# Tuning a minibinder against the sulfurtransferase TusA

How can a small helical protein cover a surface where greasy side chains lie next to charges of both signs? Nonpolar groups favor burial, while charged groups are costly to pull from water without a partner. This is the problem posed by a site on the sulfurtransferase TusA from Hyphomicrobiales.

Target sequence: MSGLTVDTRGLNCPLPVIKAEKALANVIKGQSICLLATDPLAEIDIPNMCNKQGFELVSHENEDGVIRFVIQK

Starting 91-residue binder: HSGLSRATLRRIVRKMAELSDRIAEQAARLPEDFEDDDEDADALLNHFGDLSDENMERRLRRWFETNRDAPPSSGAQRIMARAYRKARRQL

Here is the predicted structure of the unmutated complex.
């Protein structure tokens, strides 16, 4: 619910997924984070992480090389 | 512990050493007192261990090529060095 944003722009995979997992470990069930990434491999790694951990990938946008995920725990 | 098999850890470590001539030196210079609770290193090892061998090699190669010029103090260089040392100690 709170607008926690995890900014991983400029970081290479797997760092975006690692930071997202740490942020999601620290929020309560049902709460969402917004993840920003620029590494194109995040479009593979983040959905895979969500599937493995049981998180919901609420939205996924890519504009001008900035990828924005909204992930619900 | 990462939860990976020893064979998988060995393959990751071997590939890291093939791709970086500095990784063993960087790992040796890490502080001694962080390894048992290094959740970031575990997460990194688990990420690579969940990939097929072909994808793991491709991702590691990309990592070392992308970060070749990053200073040793950068977070990117340090987390990979921590993962290398942790995996080595489990072998």
């Amino acid at each position: 619910m709170s607008g926690l944003t995890v900014d991983t722009r400029g970081l290479n995979c797997p760092l975006p997924v690692i930071k997202a997992e740490k942020a999601l470990a620290n929020v309560i069930k049902g709460q969402s984070i917004c993840l920003l990434a620029t590494d194109p491999l995040a479009e593979i790694d983040i959905p895979n992480m969500c599937n493995k951990q049981g998180f919901e990938l609420v939205s996924h946008e890519n504009e001008d090389g900035v990828i924005r995920f909204v992930i619900q725990k | 512990h990462s939860g990976l098999s020893r064979a998988t850890l060995r393959r990751i470590v071997r590939k890291m050493a093939e791709l970086s001539d500095r990784i063993a030196e960087q790992a040796a210079r890490l502080p001694e007192d962080f390894e048992d609770d290094d959740e970031d290193a575990d997460a990194l090892l688990n990420h690579f261990g969940d990939l097929s061998d072909e994808n793991m090699e491709r991702r590691l190669r990309r990592w070392f090529e992308t970060n070749r010029d990053a200073p040793p103090s950068s977070g990117a260089q340090r987390i990979m060095a921590r993962a290398y040392r942790k995996a080595r100690r489990q072998l």

All structures and binding effects here are computed, and none has been checked by experiment. Each variant is built on the current lead, the best design so far, and compared with it. Substitutions always refer to the binder.

## 1. D40S

Binder Asp40, in helix 3, lies against target Lys22 and forms a salt bridge with it. With serine here, the variant is predicted to bind worse. The model cannot place it reliably on the target, so new contacts are unknown. Serine is short and neutral, and losing the charge pair is the likely cost.

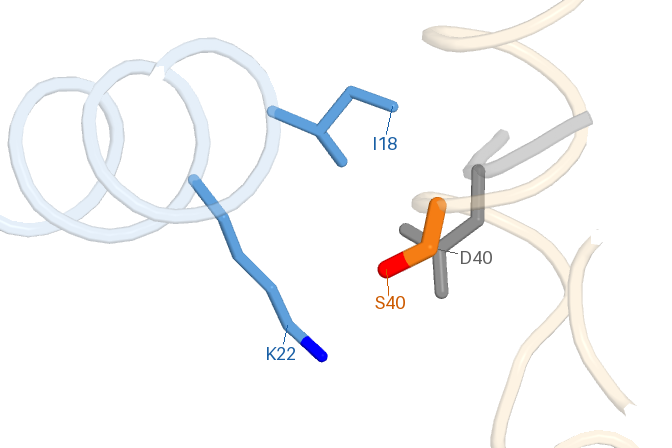
D40S near target Ile18 and Lys22, with the old side chain in gray, the new one in orange and target residues in blue. Throughout, dashed lines are the polar contacts of just the one model drawn; the text goes by what most predictions agree on, which may be fewer bonds.

## 2. A43W

Ala43, also in binder helix 3, touches target Ile18. Exchanging its methyl group for tryptophan is disfavored by the calculation, and no dependable binding geometry emerges. A broad, rigid indole may be hard to accommodate here.

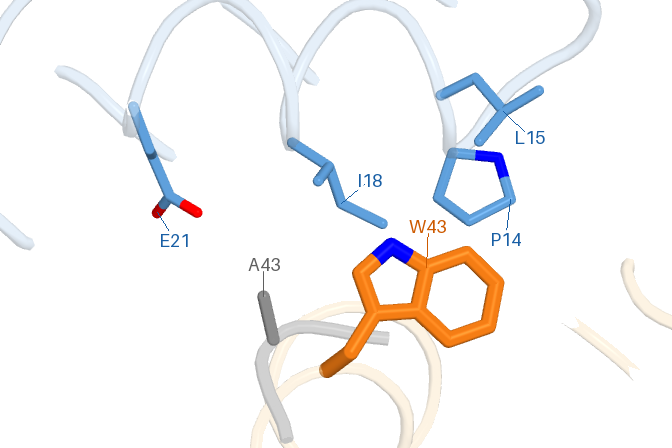
A43W, overlaid on the earlier design's pose, with target Pro14, Leu15, Ile18 and Glu21.

## 3. D50L

Binder Asp50 makes another salt bridge from helix 3, to target Lys52. The predicted effect of leucine is negative, and the arrangement of the complex becomes uncertain. Leucine has a similar branched shape but no charge, which probably leaves the lysine without a partner.

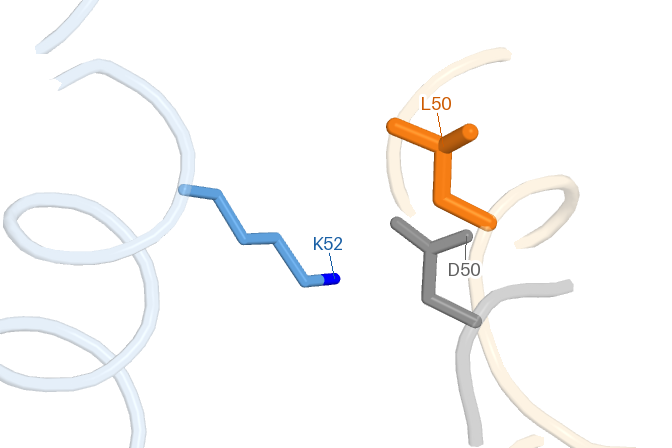
D50L beside target Lys52.

## 4. R62N

From helix 4, binder Arg62 pairs with target Asp39 and rests against Leu41. The asparagine variant comes out behind in the prediction, with no trustworthy placement. A short neutral amide presumably replaces neither the charge nor the long stem of arginine.

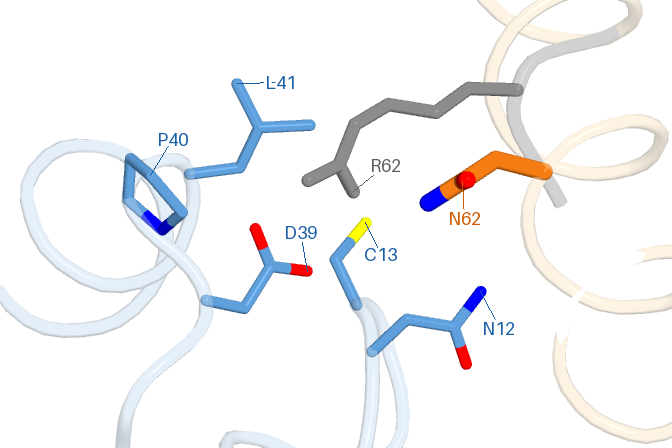
R62N with target Asp39, Pro40 and Leu41.

## 5. L44V

Leu44, in binder helix 3, meets target Ile18. Shortening it to valine is expected to enhance affinity, and this variant becomes the current lead. Val44 still touches Ile18, so the contacts do not explain the gain. Perhaps the smaller side chain lets the helix settle more comfortably.

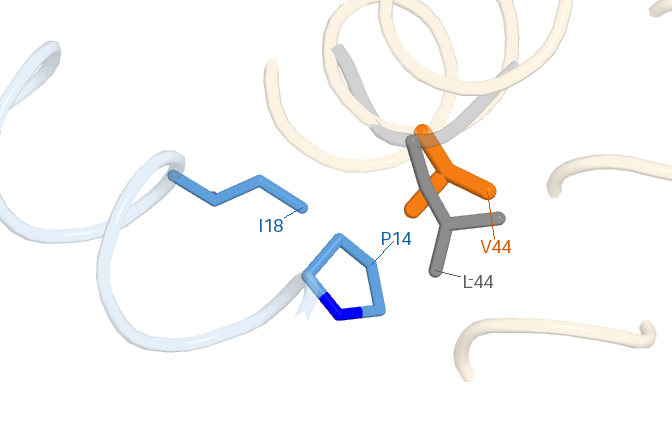
L44V near target Pro14 and Ile18.

## 6. H47N

In the current lead, binder His47 of helix 3 leans on target Pro14. Asparagine is predicted to bind much worse, and its position on the target is unresolved. An amide can mimic some of histidine's hydrogen bonding, but it lacks the ring, which may be what suits the proline.

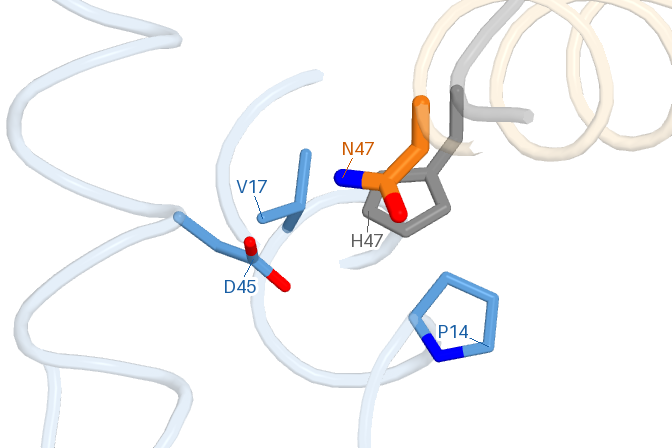
H47N with target Pro14, Val17 and Asp45.

## 7. R59E

Binder Arg59, in helix 4, contacts target Leu41 and forms a salt bridge with Asp45. Reversing its charge with glutamate has a strongly negative predicted effect. No reliable complex is obtained, but repulsion between the new carboxylate and Asp45 is a plausible cause.

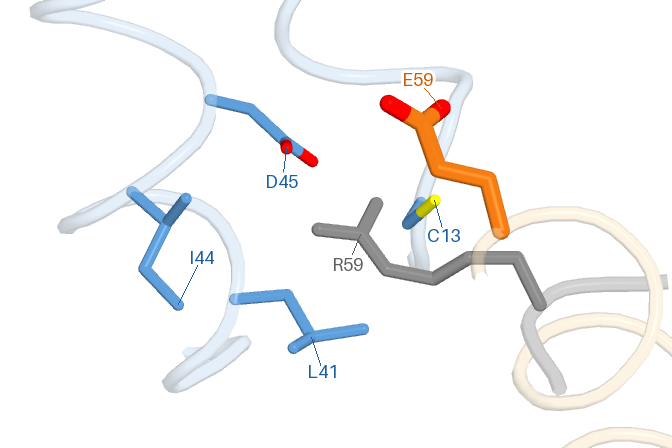
R59E near target Leu41, Ile44 and Asp45.

## 8. D40W

Binder Asp40, whose contact in the current lead is the salt bridge to target Lys22, now becomes tryptophan. The calculation strongly disfavors this variant and leaves its docking in doubt. Since both a small and a large neutral residue fall behind, the missing negative charge looks like the shared problem.

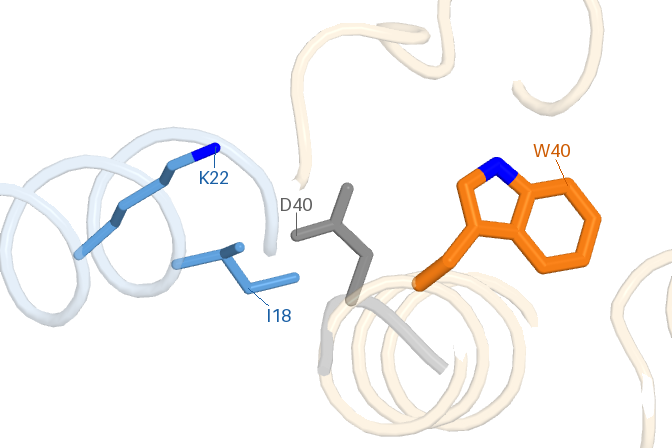
D40W beside target Ile18 and Lys22.

## 9. R62G

Glycine removes the binder side chain that reaches target Asp39 and Leu41. This is expected to reduce affinity sharply, and the model settles on no credible arrangement. Beyond giving up both contacts, glycine may loosen helix 4 through its backbone flexibility.

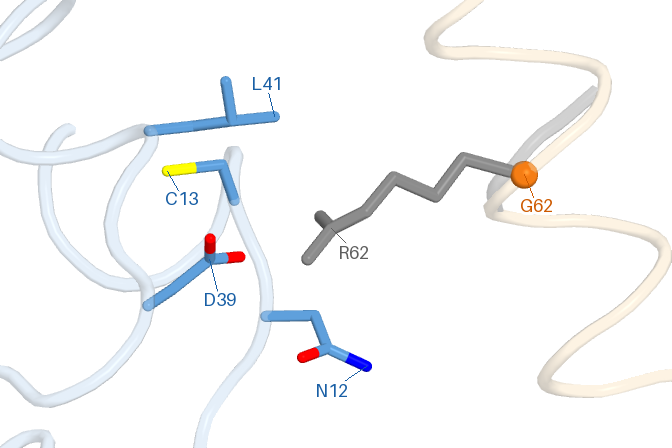
R62G, overlaid on the earlier design's pose, with target Asn12, Cys13, Asp39 and Leu41.

## 10. R59I

Isoleucine replaces binder Arg59, the partner of target Leu41 and Asp45. The variant comes out far ahead in the prediction and takes over as the current lead.

Ile59 gives up both contacts and touches target Cys13 instead. Elsewhere, binder His47 gains a contact with target Val17 and a hydrogen bond to Asp45, while binder Arg62 adds close packing with target Asp39. The salt bridge from position 59 thus appears dispensable, perhaps because histidine supplies Asp45 with another polar partner. Unlike glutamate, isoleucine brings no repelling charge.

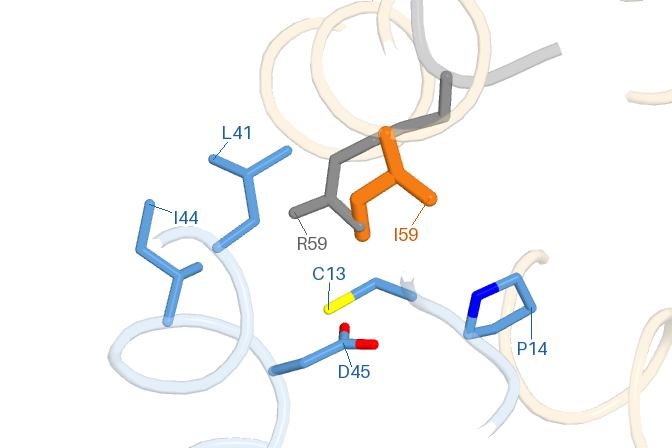
R59I with target Cys13, Leu41 and Asp45.

## 11. A43R+I59R+W63F

Three binder positions change together. Ala43 touches target Ile18, Ile59 touches Cys13, and Trp63 in helix 4 spreads over Asn12, Cys13, Pro14 and Leu15. The combination is predicted to bind better, and all three substitutions enter the current lead.

Arg43 extends across target Ile18, Glu21 and Lys22. The restored Arg59 meets Cys13 and Leu41 and again pairs with Asp45, while Phe63 touches only Pro14. Binder Asp40 regains its packing with Lys22. Lost are the hydrogen bond from binder His47 to Asp45, the packing of binder Arg62 with Asp39, and binder Thr66's contact with Asn12. Wider coverage from position 43 might offset these losses, but no substitution can be credited individually.

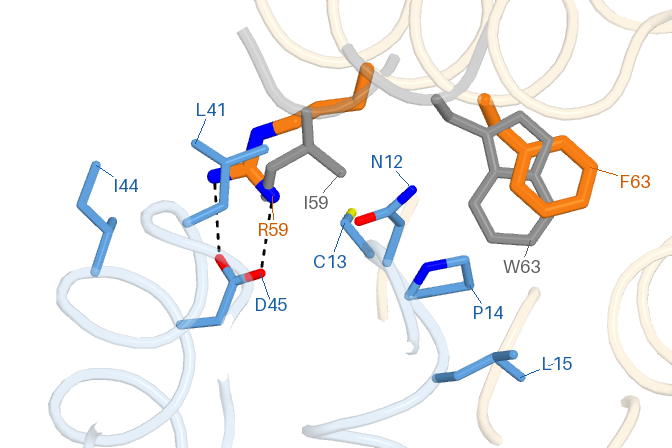
The I59R+W63F portion of the variant, with target Asn12, Cys13, Pro14, Leu15, Leu41 and Asp45.

## 12. D40E+R59K+R62K

These substitutions preserve charge at three binder positions that form salt bridges: Asp40 with target Lys22, Arg59 with Asp45, and Arg62 with Asp39. Arg59 also touches Cys13, and both arginines touch Leu41. The predicted effect is strongly negative, with no well-defined complex. Reach and shape evidently matter beyond charge, although this variant cannot apportion the loss.

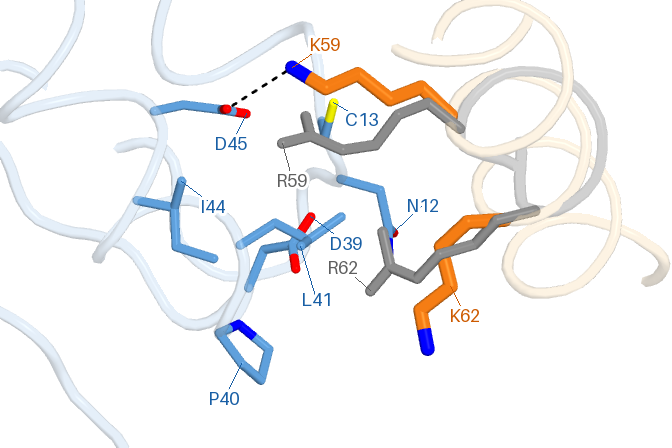
The R59K+R62K portion of the variant, with target Cys13, Asp39, Leu41 and Asp45.

## 13. R43I

Binder Arg43 spans target Ile18, Glu21 and Lys22. With isoleucine in its place, the design falls far behind in the prediction. Ile43 retains Ile18 and Glu21 but misses Lys22, and binder His47 loses its contacts with target Pro14 and Val17. The shorter, branched side chain may shift helix 3, and it offers no positive charge to Glu21.

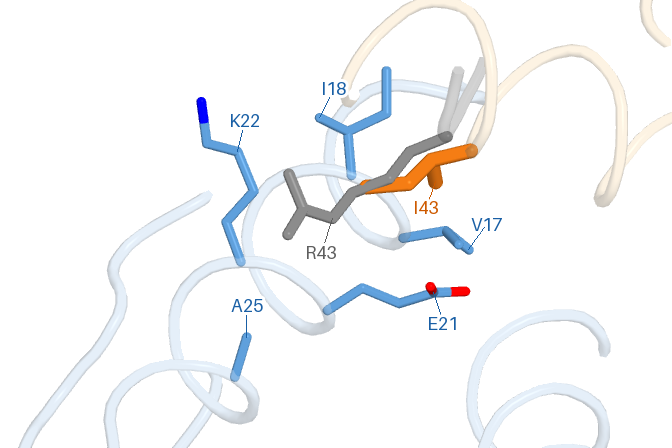
R43I with target Ile18, Glu21 and Lys22.

## 14. R62K

Lysine now replaces binder Arg62 alone, at the position contacting target Asp39 and Leu41. It is predicted to bind worse. Lys62 keeps the salt bridge but no longer touches Leu41. Together with the asparagine and glycine results, this suggests that arginine serves twice, supplying both charge and packing surface.

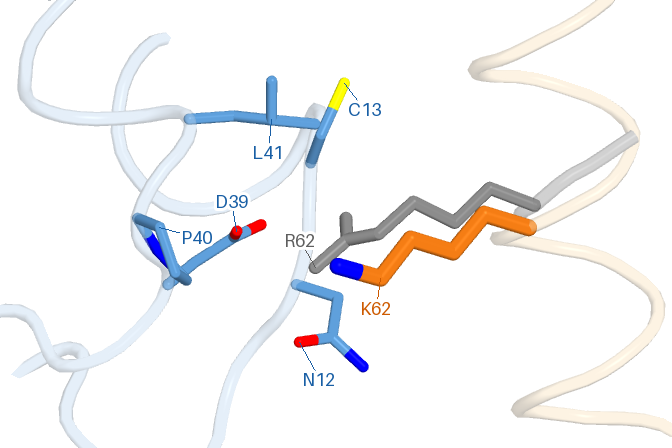
R62K near target Asp39 and Leu41.

## 15. G75E

Gly75, in binder helix 5, has no consistent contact with the target. Glutamate here is favored by the calculation and joins the current lead. Glu75 lies against target Leu15 and forms a salt bridge with Lys19, although binder Met80 loses a contact with target Pro14. The gain probably comes from matching a mixed surface, with methylene groups beside the leucine and a carboxylate at the lysine. Glutamate also generally suits helices better than glycine.

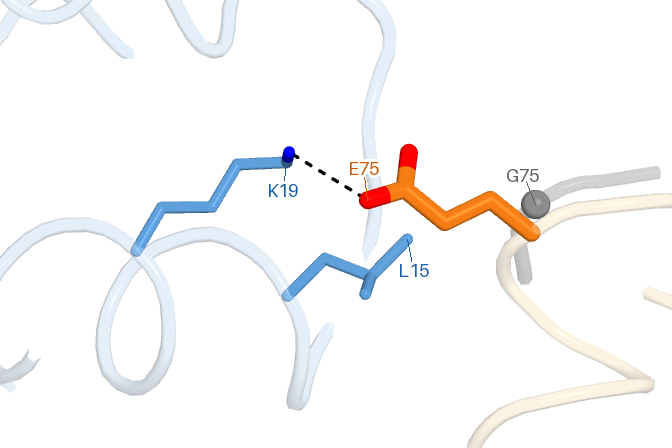
G75E with target Leu15 and Lys19.

## 16. R43N+V44L+F48I

All three positions lie in binder helix 3. Arg43 covers target Ile18, Glu21 and Lys22, Val44 touches Ile18, and Phe48 touches Pro14. The combination is expected to reduce affinity greatly.

Asn43 and Leu44 reach only Ile18, and Ile48 makes no lasting contact. Packing also disappears between binder Asp40 and target Lys22, binder Arg59 and target Cys13, and binder Phe63 and target Pro14. The interface seems to loosen broadly. Leucine at 44 has already trailed valine, but each substitution's share here is unknown.

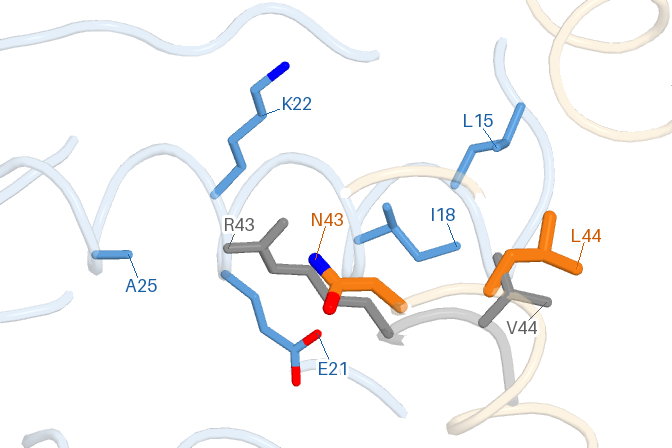
The R43N+V44L portion of the variant, with target Ile18, Glu21 and Lys22.

## 17. R43K

Lysine retains the positive charge and much of the length with which binder Arg43 reaches target Ile18, Glu21 and Lys22. The predicted effect is negative. Lys43 touches the same three residues, and binder Met80 even regains target Pro14, so the contacts leave the loss unexplained. Arginine's flat guanidinium group may simply fit this surface better.

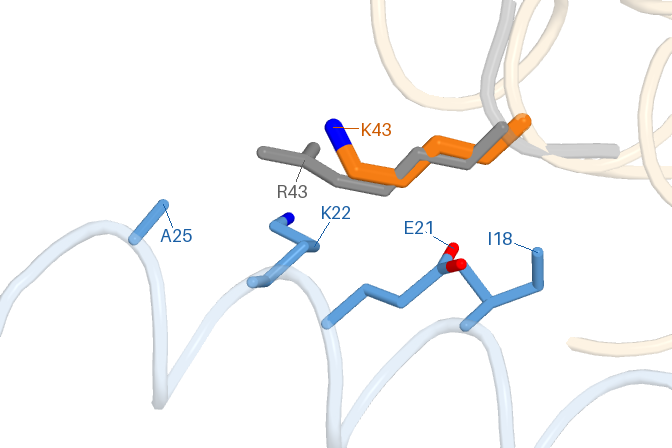
R43K beside target Ile18, Glu21 and Lys22.

## 18. A76Y

Ala76, in binder helix 5, only grazes target Leu15. The tyrosine variant is predicted to bind much worse. Tyr76 contacts target Leu11, Leu15 and Lys19, and binder Met80 picks up Pro14, but binder Glu75 loses its hold on Leu15. The bulky ring may crowd its neighbor, so added contacts need not mean a better fit.

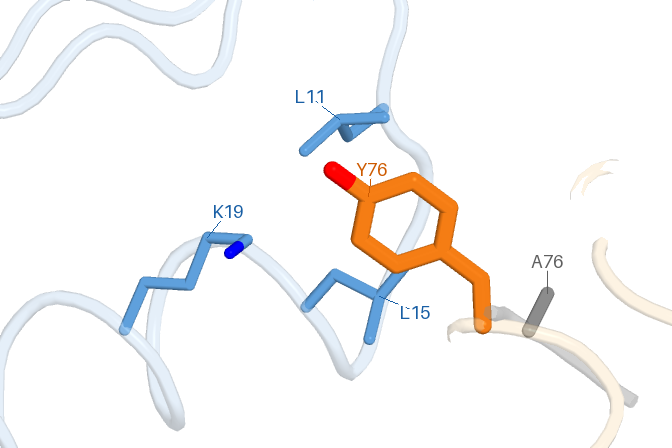
A76Y with target Leu11, Leu15 and Lys19.

## The resulting design

The best design overall is variant 15, which differs from the start by A43R+L44V+W63F+G75E. It is predicted to bind far better than the starting binder, and its interface is modeled with confidence. That model also shows binder Thr66 touching target Asn12 again.

Final sequence: HSGLSRATLRRIVRKMAELSDRIAEQAARLPEDFEDDDEDADRVLNHFGDLSDENMERRLRRFFETNRDAPPSSEAQRIMARAYRKARRQL

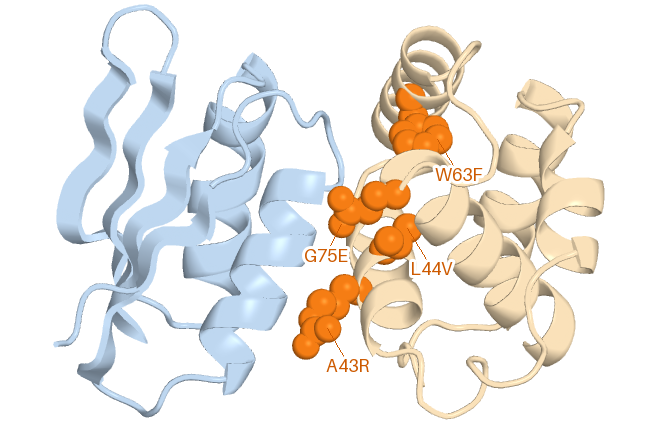
The final complex, with the target in pale blue, the binder in pale orange and side chains that differ from the start as orange spheres.

## What this target wants from a binder

The predictions favor closely fitted cover for the target's nonpolar patch. Binder Val44 meets Ile18, where valine is preferred to leucine. The rings of binder His47, Phe48 and Phe63 gather at Pro14, though only histidine's contribution is tested alone.

Around that patch, they favor complementary charges: binder Asp40, Asp50 and Glu75 for target Lys22, Lys52 and Lys19, and binder Arg62 for target Asp39 and neighboring Leu41. At binder position 43, arginine spans target Ile18, Glu21 and Lys22 and is preferred to lysine or isoleucine. Position 59 is more flexible. Arginine pairs with target Asp45 in the final design, yet isoleucine gives a large predicted gain in an earlier one.

The calculations argue against an acid at 59, neutral replacements at 40, 50 or 62, and bulky aromatics at 40, 43 or 76. They also caution against treating lysine as interchangeable with arginine, since the favored side chains here match the target in shape as well as charge.